# Designing a nanobody against CseB

The target is the transcriptional regulatory protein CseB: MAEHTHVLFVEDDDVIREATQLALERDGFEVTAMPDGLSGLEAFRTNRPDIALLDVMVPGLDGVSLCRRIRDESTVPVIMLSARADSIDVVLGLEAGADDYVTKPFDGAVLVARIRAVLRRFGHASGPGSAAPAAEQDQSPDGGVLSFGDLEIDTEGMEVRRGGEPVALTPTEMRLLLEFSSAPGTVLSRDKLLERVWDYGWGGDTRVVDVHVQRLRTKVGQDRIETVRGFGYKLKA

The starting nanobody, numbered sequentially along its chain, is: QLQLVESGGGLVQAGGSMRLSCAASRNIDSFNVGWHRQAPGKQRELVAKIEGGSTEYADSVKGRFTISRDNTKNTVYLQMNSLKVEDTAVYYCAAWYSFLGLDYWGQGTQVTVSS

Predicted starting complex, target first:
């Protein structure tokens, strides 16, 4: 069987921290749980996790600042945990580099689904239970490099270059870019992007899309992704 | 653990108003919160709750009662207007986090509505 997914969990409430750790461990995760942002950062550096779950309100280095520090060093997926969906802290966390957020109290099925959505491998169909090795299905890709001006996207190597220089994208930013590049010139609605990139059902928070588009623009070029007011976004062909 | 302490109960004339408060011993921002009541000889029943950002009320109190919370004070409120004799009960504050199996209750405060 595959190795356990390693989760770094930062939460200052002792009861919530312990209960959440036990719940995630029962679902098969390996969990490192820390009570504050500075211990969370130290744990991240000592034993790099597969994903970080960061409560916004933790002592010392708060969760938004911790997310920013993690982004200074890595593209490891980050989910913010917030007591309030309508708070500026959700937007600030997403702008700091978080892949998604979850409100507390959370449903365990939702949390696990968000973890799995962020961690899903590129190139895998999100299909049913066909767990056959996918390598044979991809053994003859034509080229595998897409070009848009000086932007090059290697879909086999999962690498992006702009003007020949590597561009570090989070997994969510990469999925977003791949969605745009699969249909250049086509307007993709916020709801469609939310479904395809984040695996949300209907009625998700479209601010997640808007923040990620702006982050992607900063990395790949401000003029490449056009806002089509009232309809969505498109990659210029 | 989390301690919940209700206050504000007492005797009130029918048609009157009363506000119950529930002070939490620590931050409860991450919890669902609510008020239940139990009249003598009856089962405890939900009165009002804040769950998933939404408020819900029992049909018997809709339009008369309002639940609110003040996260800066770790306090939950129940504003009760147009009180009726049948509102007489012990009122309990609750905070819960179902996924984690966390369920906390206060000791209750008596509300008595006289005709």
């Amino acid at each position: 069987m595959a190795e356990h997914t390693h989760v770094l969990f930062v939460e200052d409430d002792d009861v919530i921290r312990e209960a959440t750790q036990l719940a995630l461990e029962r679902d098969g995760f390996e969990v490192t749980a820390m009570p504050d942002g500075l211990s969370g950062l130290e744990a991240f550096r000592t034993n790099r996790p597969d994903i970080a779950l960061l409560d916004v309100m933790v002592p010392g280095l708060d969760g938004v600042s911790l997310c920013r520090r993690i982004r200074d060093e890595s593209t490891v997926p980050v989910i913010m945990l917030s007591a309030r969906a309508d708070s500026i802290d959700v937007v600030l966390g997403l702008e700091a580099g978080a892949d998604d957020y979850v409100t507390k109290p959370f449903d365990g099925a939702v949390l696990v689904a968000r973890i799995r959505a962020v961690l899903r491998r590129f190139g895998h169909a999100s299909g049913p239970g066909s767990a056959a090795p996918a390598a044979e299905q991809d053994q003859s890709p034509d080229g595998g490099v897409l070009s848009f001006g000086d932007l090059e996207i290697d879909t086999e190597g999962m690498e992006v270059r702009r003007g020949g220089e590597p561009v570090a994208l989070t997994p969510t930013e990469m999925r977003l870019l791949l969605e745009f590049s699969s249909a250049p010139g086509t307007v993709l609605s916020r709801d469609k992007l939310l479904e395809r990139v984040w695996d949300y059902g209907w009625g998700g928070d479209t601010r997640v899309v808007d923040v990620h588009v702006q982050r992607l623009r900063t990395k790949v070029g401000q003029d490449r992704i056009e806002t089509v007011r009232g309809f969505g976004y498109k990659l210029k062909a | 653990q989390l301690q919940l302490v209700e206050s504000g109960g007492g005797l009130v004339q029918a048609g009157g108003s009363m506000r119950l408060s529930c002070a939490a011993s620590r931050n409860i921002d991450s919890f669902n919160v609510g008020w239940h009541r139990q009249a003598p000889g009856k089962q405890r029943e939900l009165v009002a709750k804040i769950e998933g950002g939404s408020t819900e009320y029992a049909d018997s109190v809709k339009g008369r009662f309002t639940i609110s919370r003040d996260n800066t004070k770790n306090t939950v409120y129940l504003q009760m207007n147009s009180l009726k004799v049948e509102d007489t009960a012990v009122y309990y504050c609750a905070a819960w986090y179902s996924f984690l199996g966390l369920d906390y209750w206060g000791q209750g405060t008596q509300v008595t509505v006289s005709s």

All structures and binding outcomes here are computational estimates, and none has been measured.

## 1. S30T+Y97R

Does S30T+Y97R compromise binding relative to the starting design?

Yes, predicted binding falls sharply. In the starting binder, Ser30 in CDR1 hydrogen-bonds to the target's Lys104. Tyr97 in CDR3 rests against the target's Ile16, Pro105 and Phe106 and hydrogen-bonds to the Phe106 backbone. The variant cannot be placed reliably. A charged arginine may suit this nonpolar patch poorly, but neither substitution is tested alone. The starting design remains the running best.

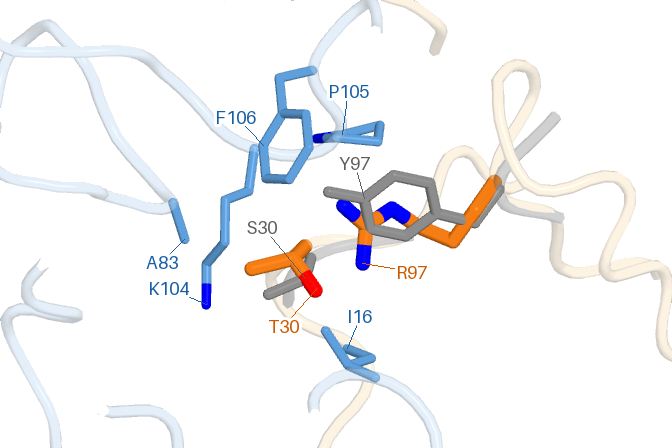
S30T+Y97R overlaid on the earlier pose near target Ile16, Lys104, Pro105 and Phe106, with old side chains gray, new ones orange and target residues blue. Here and below, any dashes link polar atoms that lie close in one sampled model; the text counts only contacts that most of the models share.

## 2. L100I

True or false: would L100I boost the binder's affinity?

False; predicted affinity stays about level. Leu100 in CDR3 touches the target's Ile16, Ala19 and Thr20. With isoleucine the binder sits differently, and this residue meets target Ala19, Thr20, Ala23, Phe106 and Gly108, forming a backbone-to-backbone hydrogen bond with the last. One hydrophobic fit seems to replace another of similar worth, and L100I is not kept.

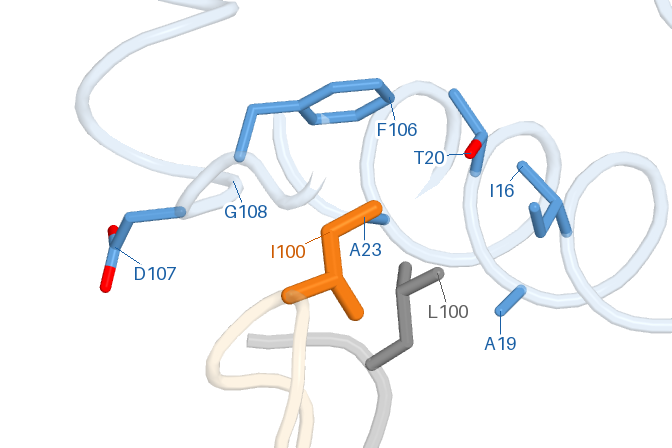
L100I beside target Ile16, Ala19, Thr20, Ala23, Phe106 and Gly108.

## 3. S30M+Y97Q+F99N

Is S30M+Y97Q+F99N bad news for binding?

Yes, modelled binding suffers badly, and the variant is dropped. Phe99 in CDR3 normally lies against the target's Ala23, Phe106 and Gly108. No dependable pose emerges here. Trading two aromatic rings for polar amides plausibly removes much of the hydrophobic contact, while methionine lacks the hydroxyl of binder Ser30.

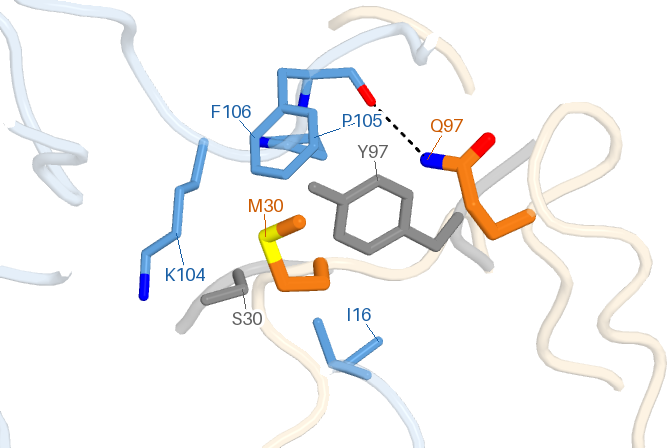
S30M and Y97Q near target Ile16, Lys104, Pro105 and Phe106.

## 4. S30G+Y97R+L100M

Does S30G+Y97R+L100M hurt or help binding?

It hurts predicted binding severely and is set aside. The binder's position becomes uncertain, so the cause can only be inferred. Arginine again replaces the ring covering target Ile16 and Phe106, glycine removes the side chain beside target Lys104, and methionine is more flexible than the leucine that met target Ala19 and Thr20.

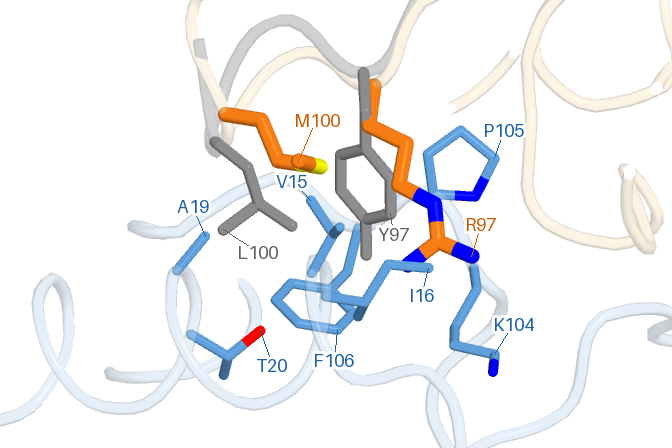
Y97R and L100M overlaid on the earlier pose near target Ile16, Ala19, Thr20 and Phe106.

## 5. S30K+E51D+S54D

Does S30K+E51D+S54D compromise binding relative to the running best?

Yes, computed binding is far weaker, so the starting design stays. Lysine at binder position 30 could repel target Lys104, the serine's former partner. Glu51 and Ser54 in CDR2 have no lasting contact with the target, though replacing them might disturb their loop. Without a trustworthy pose, both ideas remain guesses.

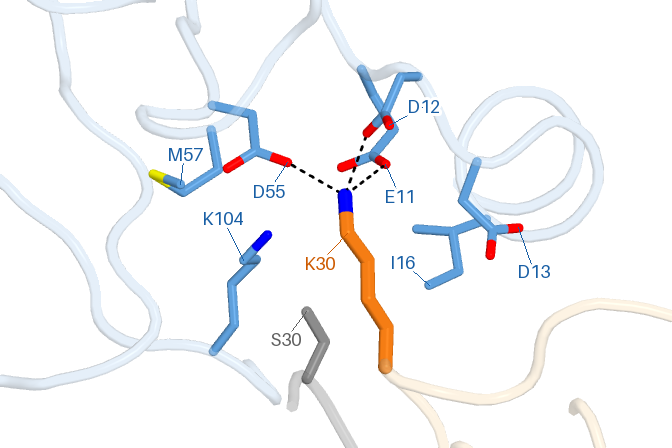
S30K near target Glu11, Asp12, Asp13, Asp55 and Lys104.

## 6. F99W+L100A

True or false: would F99W+L100A raise affinity for CseB?

True, predicted affinity rises greatly, making this the running best. The pose shifts, and binder Trp99 keeps phenylalanine's contacts with target Ala23, Phe106 and Gly108 while adding Thr20, Leu24 and Leu111. Its backbone also hydrogen-bonds to the target's Arg26. Binder Ala100 retains only target Ala19 from leucine's partners.

Elsewhere, binder Ser30 leaves target Lys104 for Ile16, and binder Asp29 reaches target Ala83. Binder Tyr97 loses target Pro105 but hydrogen-bonds to Thr20. The larger indole probably fills the nonpolar surface better, perhaps with alanine making room, although their separate effects are unknown.

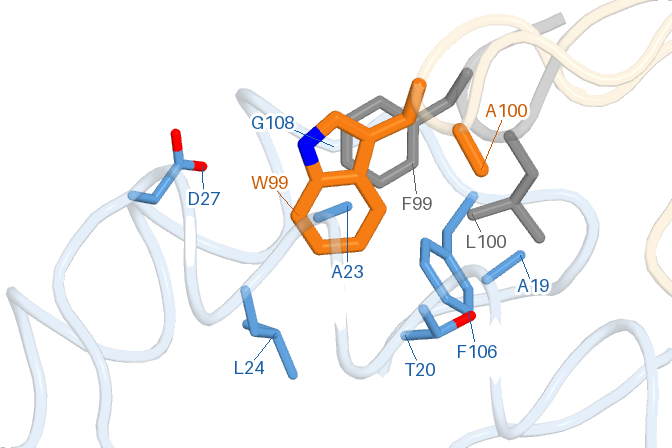
F99W+L100A among target Ala19, Thr20, Ala23, Leu24, Phe106 and Gly108.

## 7. Y97F+A100G+G101D

Does Y97F+A100G+G101D spell trouble for binding?

Yes, expected binding drops steeply, and the running best stands. These CDR3 changes remove the hydroxyl available to target Thr20 and the methyl against target Ala19, and add a charge where binder Gly101 had no stable contact. The variant has no convincing pose. Moving a glycine may reshape the loop that carries Trp99.

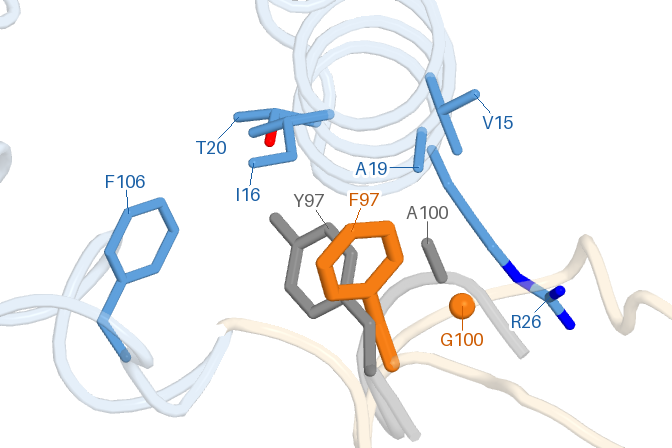
Y97F and A100G near target Ile16, Ala19, Thr20 and Phe106.

## 8. D29V+Y97F+D103S

Would you say D29V+Y97F+D103S hurts or helps binding?

Neither; predicted binding is about the same, and the variant is not adopted. Val29 in CDR1 touches target Ala83, as aspartate did. Binder Phe97 keeps target Ile16 and Phe106 but loses the hydrogen bond to Thr20. Binder position 103 makes no consistent contact either way. The tyrosine hydroxyl looks nonessential, though gains and losses could be cancelling.

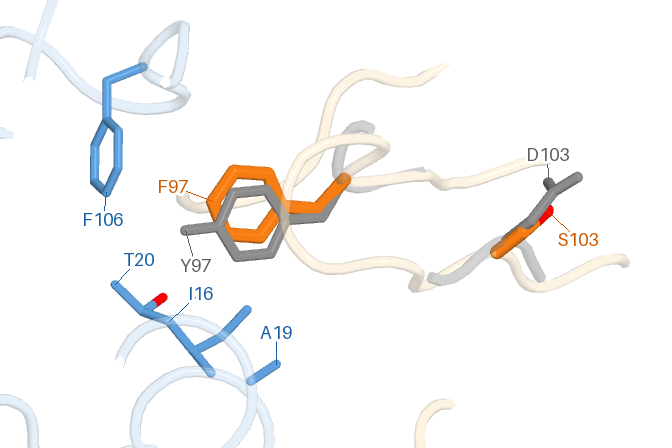
Y97F and D103S with target Ile16, Ala19, Thr20 and Phe106.

## 9. R26V+F31V+W99L

Does R26V+F31V+W99L weaken binding compared with the running best?

Yes, it greatly weakens modelled binding and is discarded. In CDR1, the binder's Arg26 forms a salt bridge with target Asp13 and touches Val15, while binder Phe31 leans on target Ile16. The variant's placement is unreliable, but valine cannot form that bridge, and smaller side chains at positions 31 and 99 would probably cover less surface.

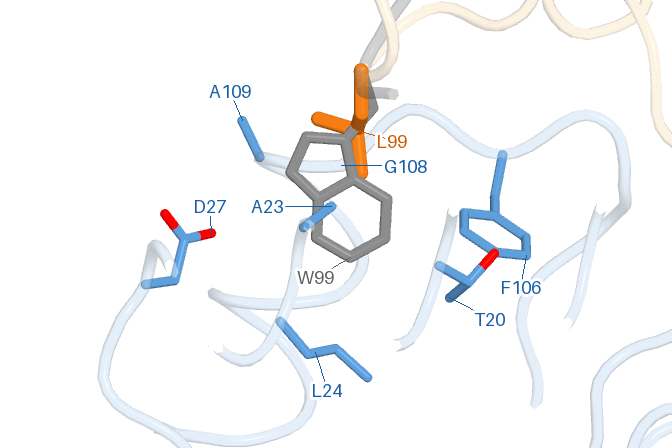
W99L overlaid on the earlier pose among target Thr20, Ala23, Leu24, Phe106 and Gly108.

## 10. D29V

True or false: would D29V alone boost affinity?

True, computed affinity goes up, and D29V joins the running best. Binder residue 29 rests on target Ala83 before and after. Valine likely suits that methyl group better than a carboxylate, which is costly to shield from water. This suggests that the accompanying substitutions in variant 8 offset its benefit.

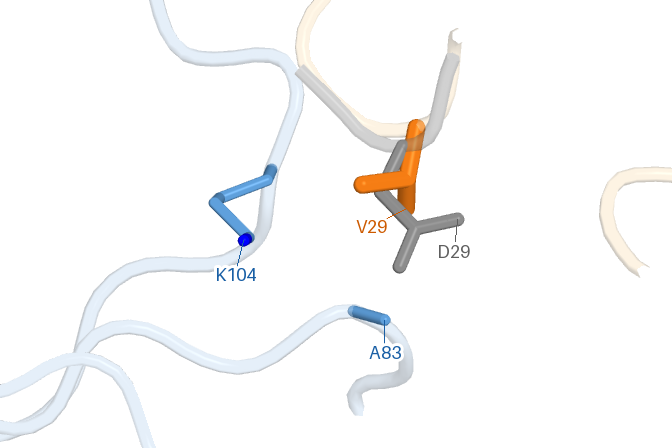
D29V beside target Ala83 and Lys104.

## 11. F31W+Y97L

Is F31W+Y97L bad news for binding?

Yes, predicted binding suffers heavily, so neither substitution is kept. Binder Trp31 retains target Ile16 and adds Val15, but binder Leu97 holds only Ile16, losing Phe106 and the hydrogen bond to Thr20. The binder's Arg26 also leaves target Val15, and its Ala100 and Leu102 leave target Ala19. Losing the ring at position 97 is a plausible cause, though tryptophan's bulk may contribute.

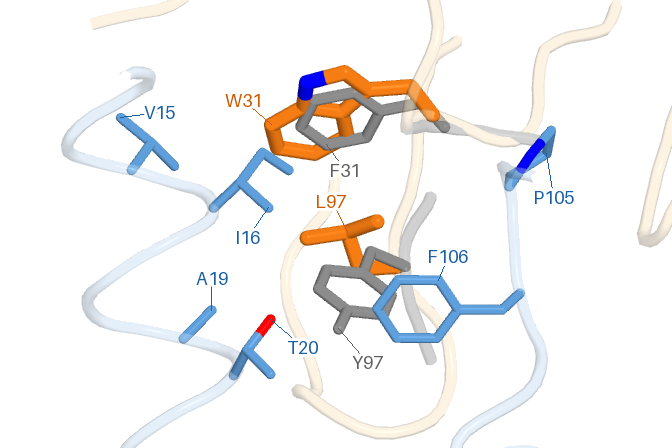
F31W+Y97L near target Val15, Ile16, Thr20 and Phe106.

## 12. F31Y+W96Y+Y97F

Does F31Y+W96Y+Y97F hurt or help binding?

It helps predicted binding, and all three substitutions enter the running best. Binder Tyr31 stays on target Ile16. Binder Phe97 keeps target Ile16 and Phe106 without the Thr20 hydrogen bond. Position 96 in CDR3 has no persistent target contact before or after. Target Val15 now meets binder Leu102 instead of binder Arg26. These contacts do not clearly explain the gain.

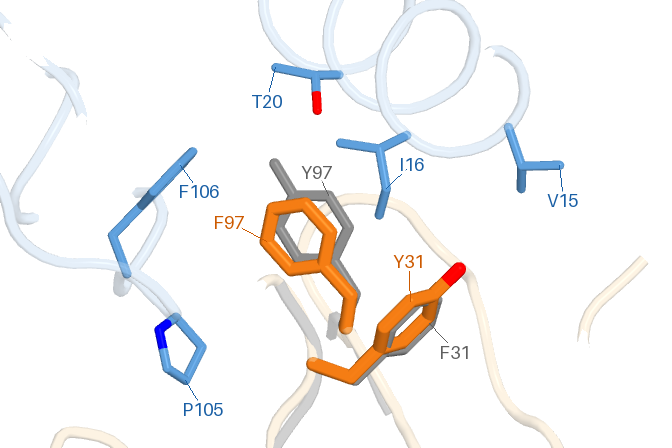
F31Y and Y97F near target Val15, Ile16, Thr20 and Phe106.

## 13. W99M+A100E+Y104I

Does W99M+A100E+Y104I compromise binding relative to the running best?

Yes, computed binding is much poorer, and the variant is rejected. Binder Met99 keeps target Thr20, Ala23 and Phe106 but loses Leu24, Gly108, Leu111 and the hydrogen bond to Arg26. Binder Glu100 gives up target Ala19 and only grazes target Arg26. Ile104 in CDR3, like tyrosine before it, just brushes target Val15.

The binder's Val29 and Leu102 also lose target Lys104 and Val15, respectively. New hydrogen bonds from binder Ser30 and Tyr31 to target Lys104 and Asp13 apparently cannot make up for the reduced packing.

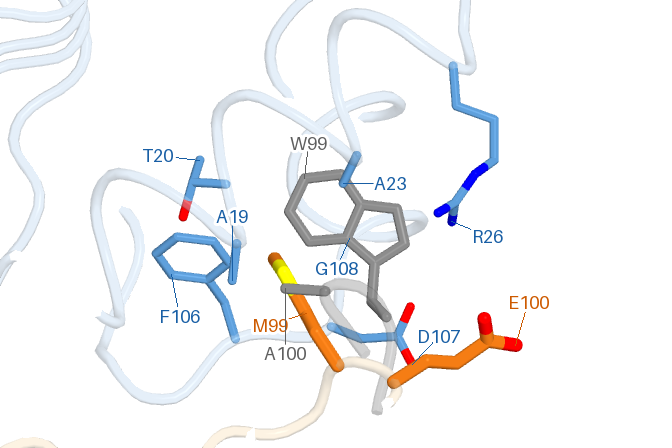
W99M and A100E among target Ala19, Thr20, Ala23, Arg26 and Phe106.

## 14. V29A

True or false: would V29A increase affinity?

False; predicted affinity goes down, and valine stays. Binder Val29 sits against target Ala83 and Lys104, whereas alanine only skims those residues and Pro105. It seems too short to fill the space.

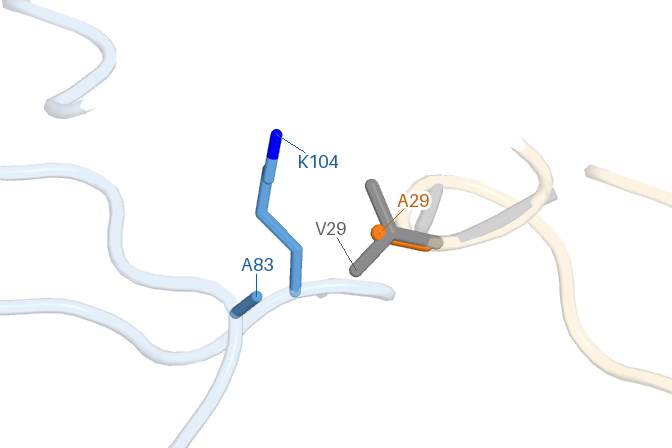
V29A beside target Ala83 and Lys104.

## What CseB wants from a binder

The best design overall is variant 12, which carries D29V+F31Y+W96Y+Y97F+F99W+L100A. Its interface is confidently modelled, and its predicted binding is far better than the starting design's.

Its sequence is: QLQLVESGGGLVQAGGSMRLSCAASRNIVSYNVGWHRQAPGKQRELVAKIEGGSTEYADSVKGRFTISRDNTKNTVYLQMNSLKVEDTAVYYCAAYFSWAGLDYWGQGTQVTVSS

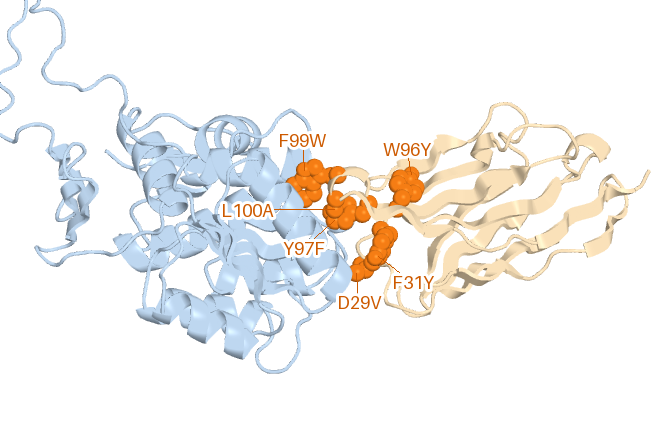
The final complex, with the target pale blue, the binder pale orange and side chains that differ from the start as orange spheres.

The predictions favor aromatic packing from CDR3. Tryptophan at binder position 99 spans target Thr20, Ala23, Leu24, Phe106, Gly108 and Leu111, paired with a small Ala100 against target Ala19. Phenylalanine or tyrosine at binder position 97 covers target Ile16 and Phe106, and binder Leu102 adds target Val15 and Ala19.

In CDR1, they favor valine over aspartate or alanine at position 29, with phenylalanine or tyrosine at 31 against target Ile16. The best design also retains the binder's Ser30, Asn32 and Arg26, the last forming salt bridges with target Asp13 and Asp14.

They argue against nonaromatic residues at binder positions 97 and 99, and against glycine or glutamate at 100, although each of those warnings comes from substitutions made in combination.